The starting design was a 118-residue nanobody set against a Sphingomonas ABC-type sugar transport system substrate-binding protein. Every structure and binding verdict here was computed, with no experiment behind it.

Target: MSRLSMRRTLIAMAATAALPALAAAAPGGETIYVHQYFSDDSYTEQVGRELDRCTQQGVQAGTLFGTWTPYVIDTPTAICRDGNKYPLE

Starting nanobody: QVQLQESGGGLVQPGGSLRLSCIASGRTFSLSRMGWFRQVPGKERTFVSGINLKLGRTYYVNSVKGRFTISRDRAKNTVYLQMNSLKPEDTAVYYCAAAESLGSAVYWGQGTQVTVSS

Here is the predicted structure of the unmutated complex.
């Protein structure tokens, strides 16, 4: 976990060129999803649902409402970075 | 494609324990979920326990919470169900299921019988 986005603004102003870990190492964020669980392989009757949580520790699973099944559709909803949600690109 | 092979079922007295295993083979890198379901003759298959392979979160039906534990061994592509304090109502065929990340395929094992009788 890191406050890199806020401290990175100050460091980025100081020109962080030549970092050995390329710029994509940490600050790109993680995609968070809505997970829908269906009763069968027709994917027509939803029986369960959960949303990922965006935390400062990263993406964590949210509360499951309803039933867990293997018939799942995962739909991206946002980018999670340092506990904040950002729009998909 | 993915194949699932279950093992570990058997006959046990009430209060006893069993550990079920489900080994996944084939194109397992695409799997996002694995779990256990059970079926009593004449009834529909019902959820027992699951695990999100990406986030590590585990899930249980209320009737097994505190008694059953799902876990995984990533190196062996295996998911386990440790079943403690078994009751006659846990008697069923237990099936392993696995699902891909984008909802494109679901795989089922052949089932393993668990019988709890006094």
């Amino acid at each position: 976990m890191s406050r890199l986005s806020m401290r990175r603004t100050l460091i980025a102003m100081a020109a962080t060129a030549a970092l050995p870990a390329l710029a994509a190492a940490a600050p790109g964020g993680e995609t968070i999803y809505v997970h829908q669980y269906f009763s069968d392989d027709s994917y027509t009757e939803q029986v369960g649902r959960e949303l990922d949580r965006c935390t400062q520790q990263g993406v964590q699973a949210g509360t499951l409402f309803g039933t867990w099944t293997p018939y799942v559709i995962d739909t991206p909803t946002a980018i999670c970075r340092d506990g904040n949600k950002y729009p998909l690109e | 494609q993915v194949q699932l092979q279950e093992s570990g079922g058997g006959l046990v007295q009430p209060g006893g324990s069993l550990r079920l295993s489900c080994i996944a083979s084939g194109r397992t890198f695409s799997l996002s979920r694995m779990g256990w379901f059970r079926q009593v003759p004449g009834k529909e298959r019902t959820f027992v326990s699951g695990i999100n392979l990406k986030l590590g979160r585990t899930y249980y039906v209320n009737s097994v919470k505190g008694r059953f534990t799902i876990s995984r061994d990533r190196a062996k592509n295996t998911v386990y169900l440790q079943m403690n304090s078994l009751k006659p109502e846990d008697t069923a065929v237990y099936y392993c299921a696995a699902a891909e990340s984008l909802g494109s395929a679901v795989y089922w094992g052949q089932g393993t019988q668990v019988t709890v009788s006094s």

Numbering runs sequentially along each chain, not by an antibody scheme. The nanobody's framework residues F37, F47 and W108, with A97, A99 and V106 of CDR3, lay against the target's W68–Y71 loop. CDR2 covered target E50 and the V59–L64 stretch, while R33 of CDR1 reached target D74.

## Candidate 1: M34F and Y59F

Binder M34, in CDR1, grazed target W68. Binder Y59, in CDR2, hydrogen-bonded to target E50 and packed against E50, L64 and W68. The predicted effect on binding was strongly unfavorable. F34 still only grazed W68, and F59 kept the packing without the hydrogen bond. The missing hydroxyl was a plausible cause, though M34F may have contributed.

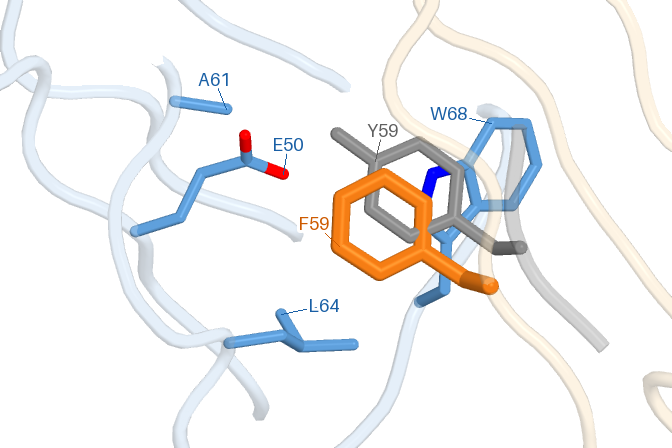
Y59F beside target E50, L64 and W68, with the old side chain gray, the new one orange and target residues blue. The close-ups each come from a single predicted structure, whose polar contacts are dashed; the text counts only contacts that most of the models share.

## Candidate 2: G50L and L55K

In CDR2, binder G50 brushed target W68, and L55 rested on target V59 and A61. With both mutations, the expected result was a large loss of binding. No reliable pose emerged. Leucine may have crowded W68, or charged lysine may have suited the nonpolar patch poorly.

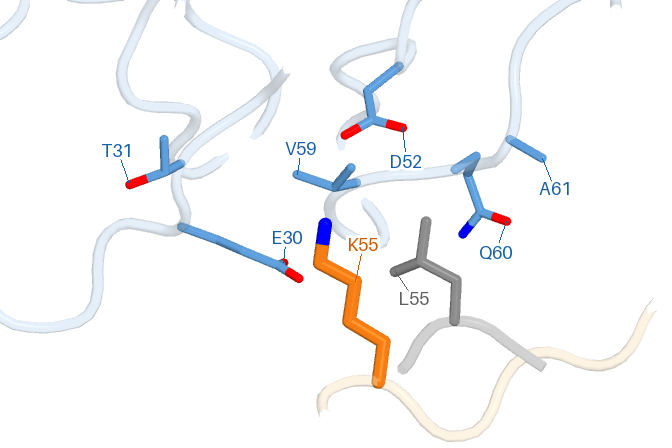
L55K near target D52, V59 and A61.

## Candidate 3: R33M

Binder R33 formed a salt bridge with target D74, hydrogen-bonded to H35 and leaned on W68 and V72. Where methionine replaced it, predicted affinity fell steeply. The complex could not be modelled with confidence. Methionine offers a long aliphatic chain but no charge, suggesting that arginine's polar tip mattered.

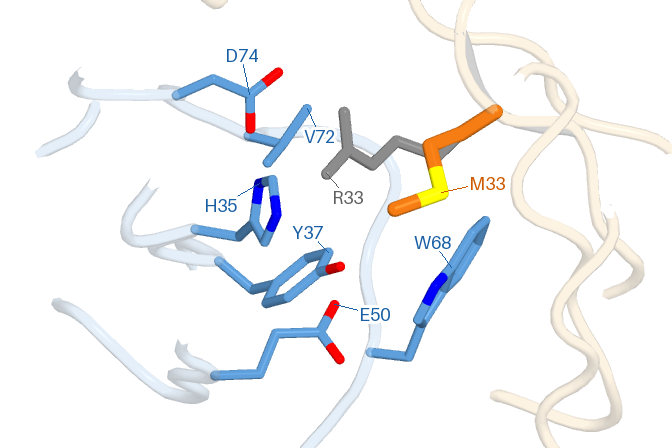
R33M, overlaid on the earlier pose, with target H35, W68, V72 and D74.

## Candidate 4: G50N and L55I

These mutations replaced the binder's glycine beside target W68 and its leucine on target V59 and A61. The pair was classed as strongly affinity-reducing in the prediction. Placement was uncertain, leaving no contacts to interpret, but added bulk at 50 or altered branching at 55 could have spoiled the fit.

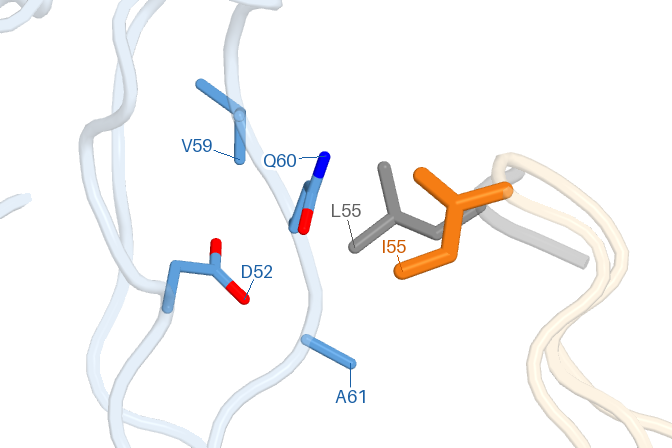
L55I, overlaid on the earlier pose, with target V59, Q60 and A61.

## Candidate 5: R33T

Threonine replaced the binder arginine that spanned target H35, W68, V72 and D74. Following this mutation, the nanobody was predicted to bind far more weakly. It found no dependable pose. A short, neutral side chain presumably could not reproduce arginine's reach or charge.

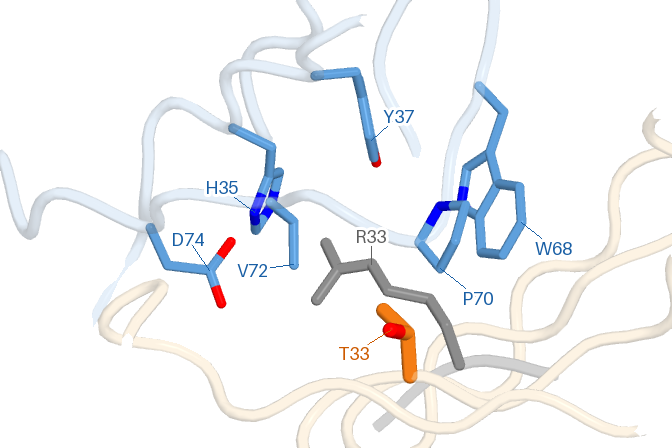
R33T among target H35, W68, V72 and D74.

## Candidate 6: S30G and K54R

Neither binder S30 in CDR1 nor K54 in CDR2 had a persistent target contact. With both altered, the modelled grip tightened, and this became the working design. G30 stayed uninvolved, but R54 formed salt bridges with target E30 and D52 and packed against Y33. Binder S101 and G103 also gained backbone hydrogen bonds to target D74 and V72, respectively. Arginine's broad charged group probably suited the acidic patch, although neither mutation was tried alone.

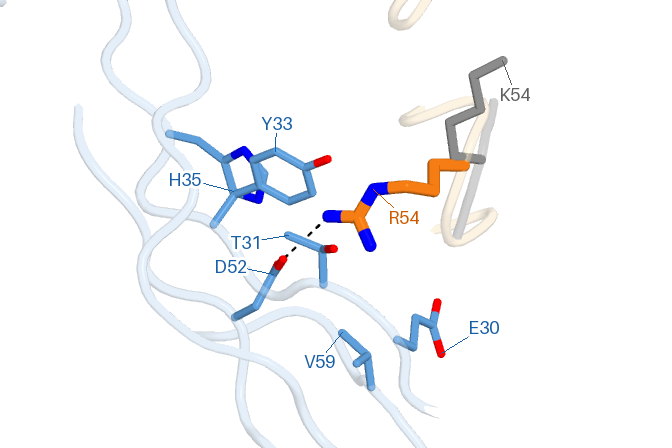
K54R with target E30, Y33 and D52.

## Candidate 7: Y59A and E100P

Binder Y59 engaged target E50, L64 and W68, whereas E100 in CDR3 only skimmed target V72. The computed call on binding was strongly unfavorable. A59 retained just W68, though binder R57 picked up L64, and P100 remained marginal. Losing tyrosine's ring and hydroxyl likely hurt, and proline may also have strained CDR3.

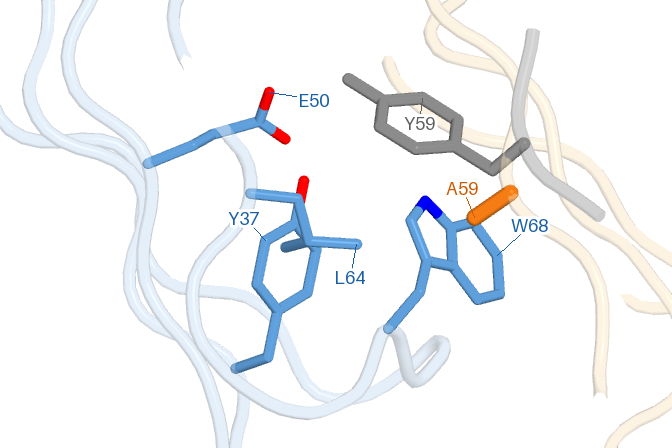
Y59A with target E50, L64 and W68.

## Candidate 8: R33H and V106I

Binder R33 held its earlier partners and now also hydrogen-bonded to target Y37. Binder V106, in CDR3, sat on target P70 and Y71. The predicted result was a large loss of binding. I106 preserved valine's contacts. H33 kept Y37, W68 and V72 but lost H35 and the D74 salt bridge. Binder S32 gained a hydrogen bond to D74 as S101 lost its own. Histidine, shorter and mostly neutral, seemed the likelier cause.

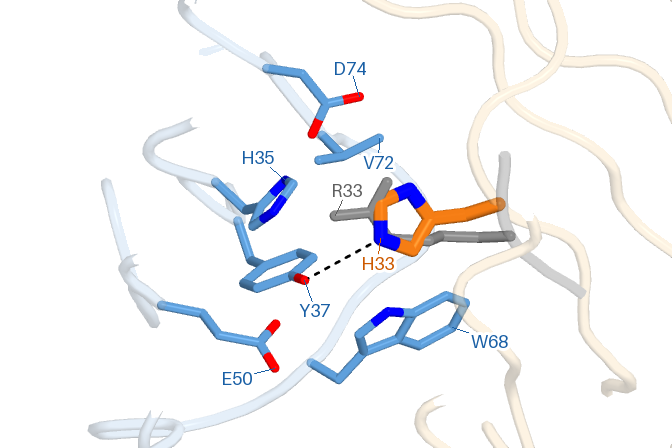
R33H with target H35, Y37, W68 and D74.

## Candidate 9: S104L

Binder S104, in CDR3, made no lasting contact with the target. With leucine there, predicted affinity climbed, and the mutation joined the working design. L104 packed against target Y43 and hydrogen-bonded to it through the binder backbone. Covering that aromatic ring apparently outweighed losing the backbone hydrogen bonds of binder S101 and G103.

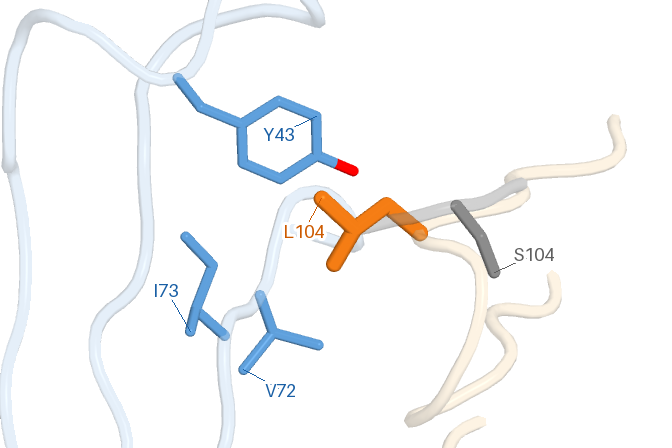
S104L beside target Y43, V72 and I73.

## Candidate 10: R33M and Y59T

Binder R33 paired with target D74 and binder Y59 with target E50, and both touched W68. The double mutant's predicted class was strongly affinity-reducing. No trustworthy pose appeared. R33M had done the same alone in an earlier background, so threonine's share could not be judged.

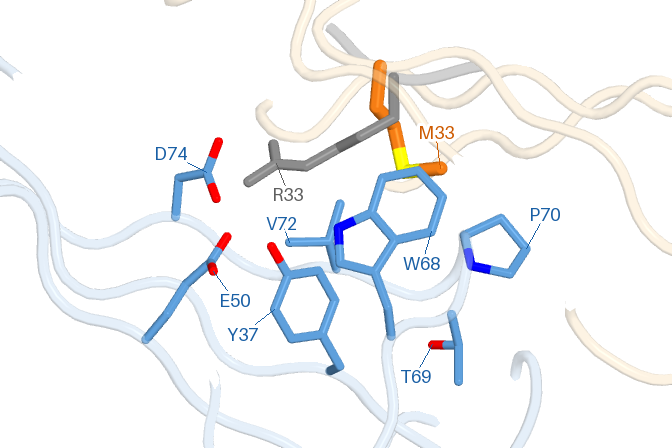
R33M with target Y37, W68, V72 and D74.

## Candidate 11: L55I and L104F

Binder L55 lay on target V59 and A61, and L104 on target Y43. Following both mutations, the nanobody was expected to bind more weakly. F104 kept Y43 and added I73, while I55 lost V59. Isoleucine's branching may have fitted the patch less well, but the pair did not separate the effects.

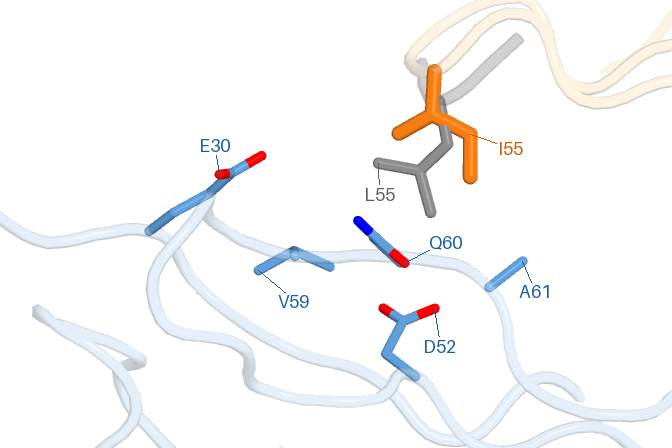
L55I with target V59, Q60 and A61.

## Candidate 12: S32T and R57K

Binder S32, in CDR1, grazed target D74. Binder R57, in CDR2, packed against target A61 and hydrogen-bonded to the G62 backbone. The mutations tightened the predicted grip, and both entered the working design. T32 remained peripheral. K57 kept arginine's contacts and restored a salt bridge to target E50, which R57 had made at the start but since lost. That pairing plausibly helped, though a contribution from S32T could not be excluded.

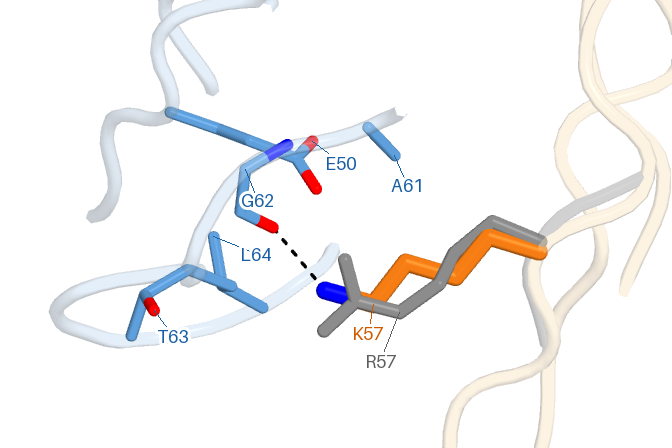
R57K with target E50, A61 and G62.

## Candidate 13: G35N and L55Y

Binder G35, in CDR1, lightly touched target W68, and L55 now covered target V59, Q60 and A61. The predicted effect was strongly unfavorable. The pose shifted, with N35 grazing target P70 and Y55 hydrogen-bonding to target H35 and D52. Binder R33 and F37 lost W68, and R54 lost its D52 salt bridge. Either larger side chain could have displaced the nanobody.

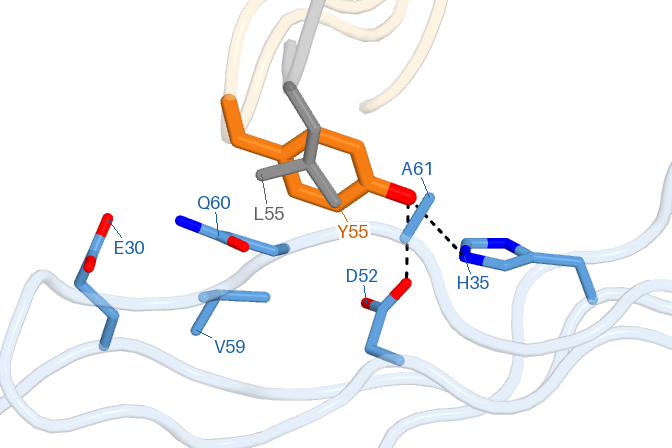
L55Y with target H35, D52, V59 and A61.

## Candidate 14: G50Q

Binder G50 made only glancing contact with target W68. With glutamine there, a large loss of binding was predicted. Q50 packed against W68 and hydrogen-bonded to the target's P70 backbone, but in a different pose. The earlier arrangement probably needed the space glycine left.

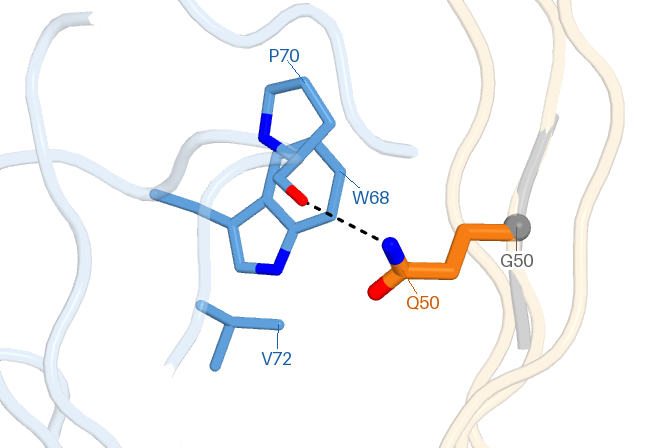
G50Q with target W68, P70 and V72, the old binder overlaid on the new pose.

## Candidate 15: G50L and L104Y

Binder G50 bordered target W68, and L104 engaged target Y43. Where both were mutated, computed affinity dropped sharply. Y104 kept Y43 and added I73. L50 pressed on W68, while binder Y59 lost packing against target E50 and L64, and A99 lost P70. Crowding at 50 fitted the earlier results, although L104Y may have shared the cost.

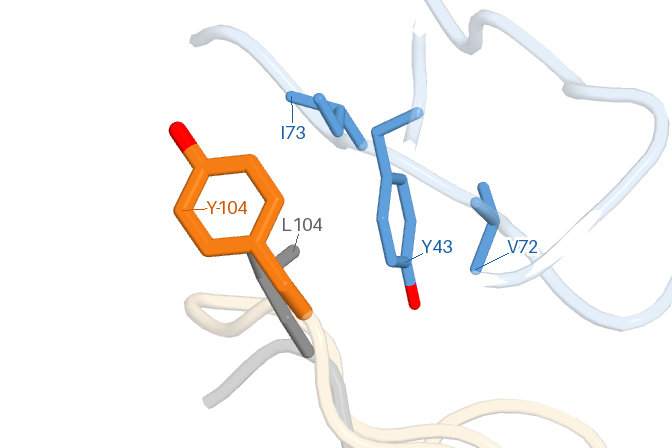
L104Y with target Y43, V72 and I73.

## Candidate 16: G35L and L55I

Binder G35 sat at the edge of target W68, and L55 on target V59, Q60 and A61. The prediction classed this pair as strongly affinity-reducing. L35 met target P70, I55 lost Q60, and the pose moved. Binder T32 gained target Y33 and D74, but the same W68 and D52 contacts vanished as in candidate 13. Bulk at 35 was a likely common cause, though position 55 changed both times.

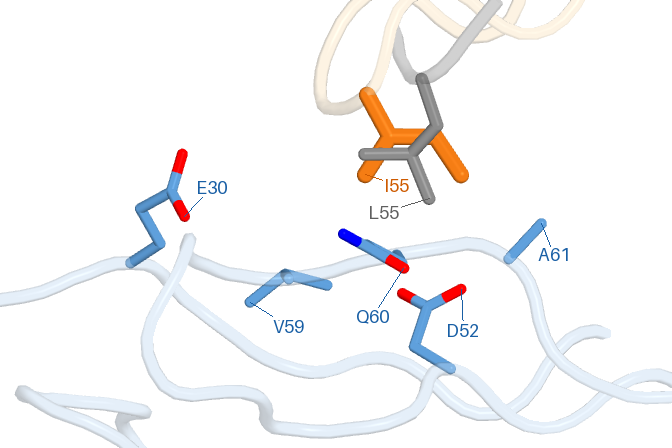
L55I with target D52, V59, Q60 and A61.

## What the target favored

The best design was candidate 12, carrying S30G, S32T, K54R, R57K and S104L. Its interface was modelled confidently, and its predicted binding was far better than the start's.

Final nanobody: QVQLQESGGGLVQPGGSLRLSCIASGRTFGLTRMGWFRQVPGKERTFVSGINLRLGKTYYVNSVKGRFTISRDRAKNTVYLQMNSLKPEDTAVYYCAAAESLGLAVYWGQGTQVTVSS

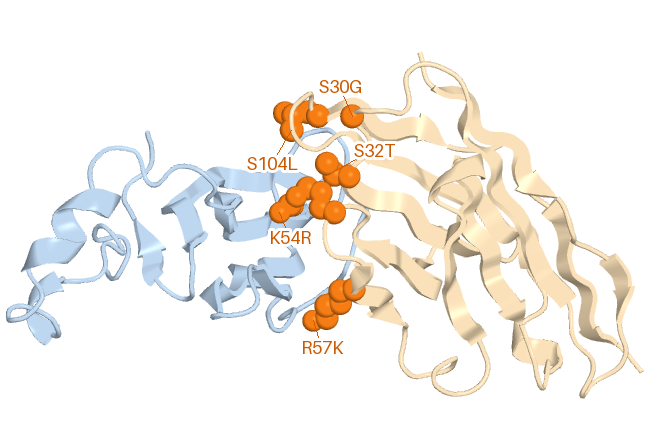
The whole final complex, with the target pale blue, the binder pale orange and side chains differing from the start as orange spheres.

The predictions favored a nonpolar binder surface, including F37, F47, V106 and W108, over the target's W68–Y71 loop, with positive charges meeting the surrounding acids. That meant binder arginine at 33 for target D74, arginine at 54 for D52, and lysine at 57 for E50. Tyrosine at binder 59 supplied a hydroxyl for target E50 and a ring for L64 and W68. Leucine suited binder 55, over target V59–A61, and 104, against target Y43. Of these choices, only R33 and L104 were supported by single mutations.

The predictions argued against removing the charge at binder 33, replacing Y59 or L55, and enlarging the glycines at 35 and 50, where new contacts came with a changed pose or the loss of existing ones.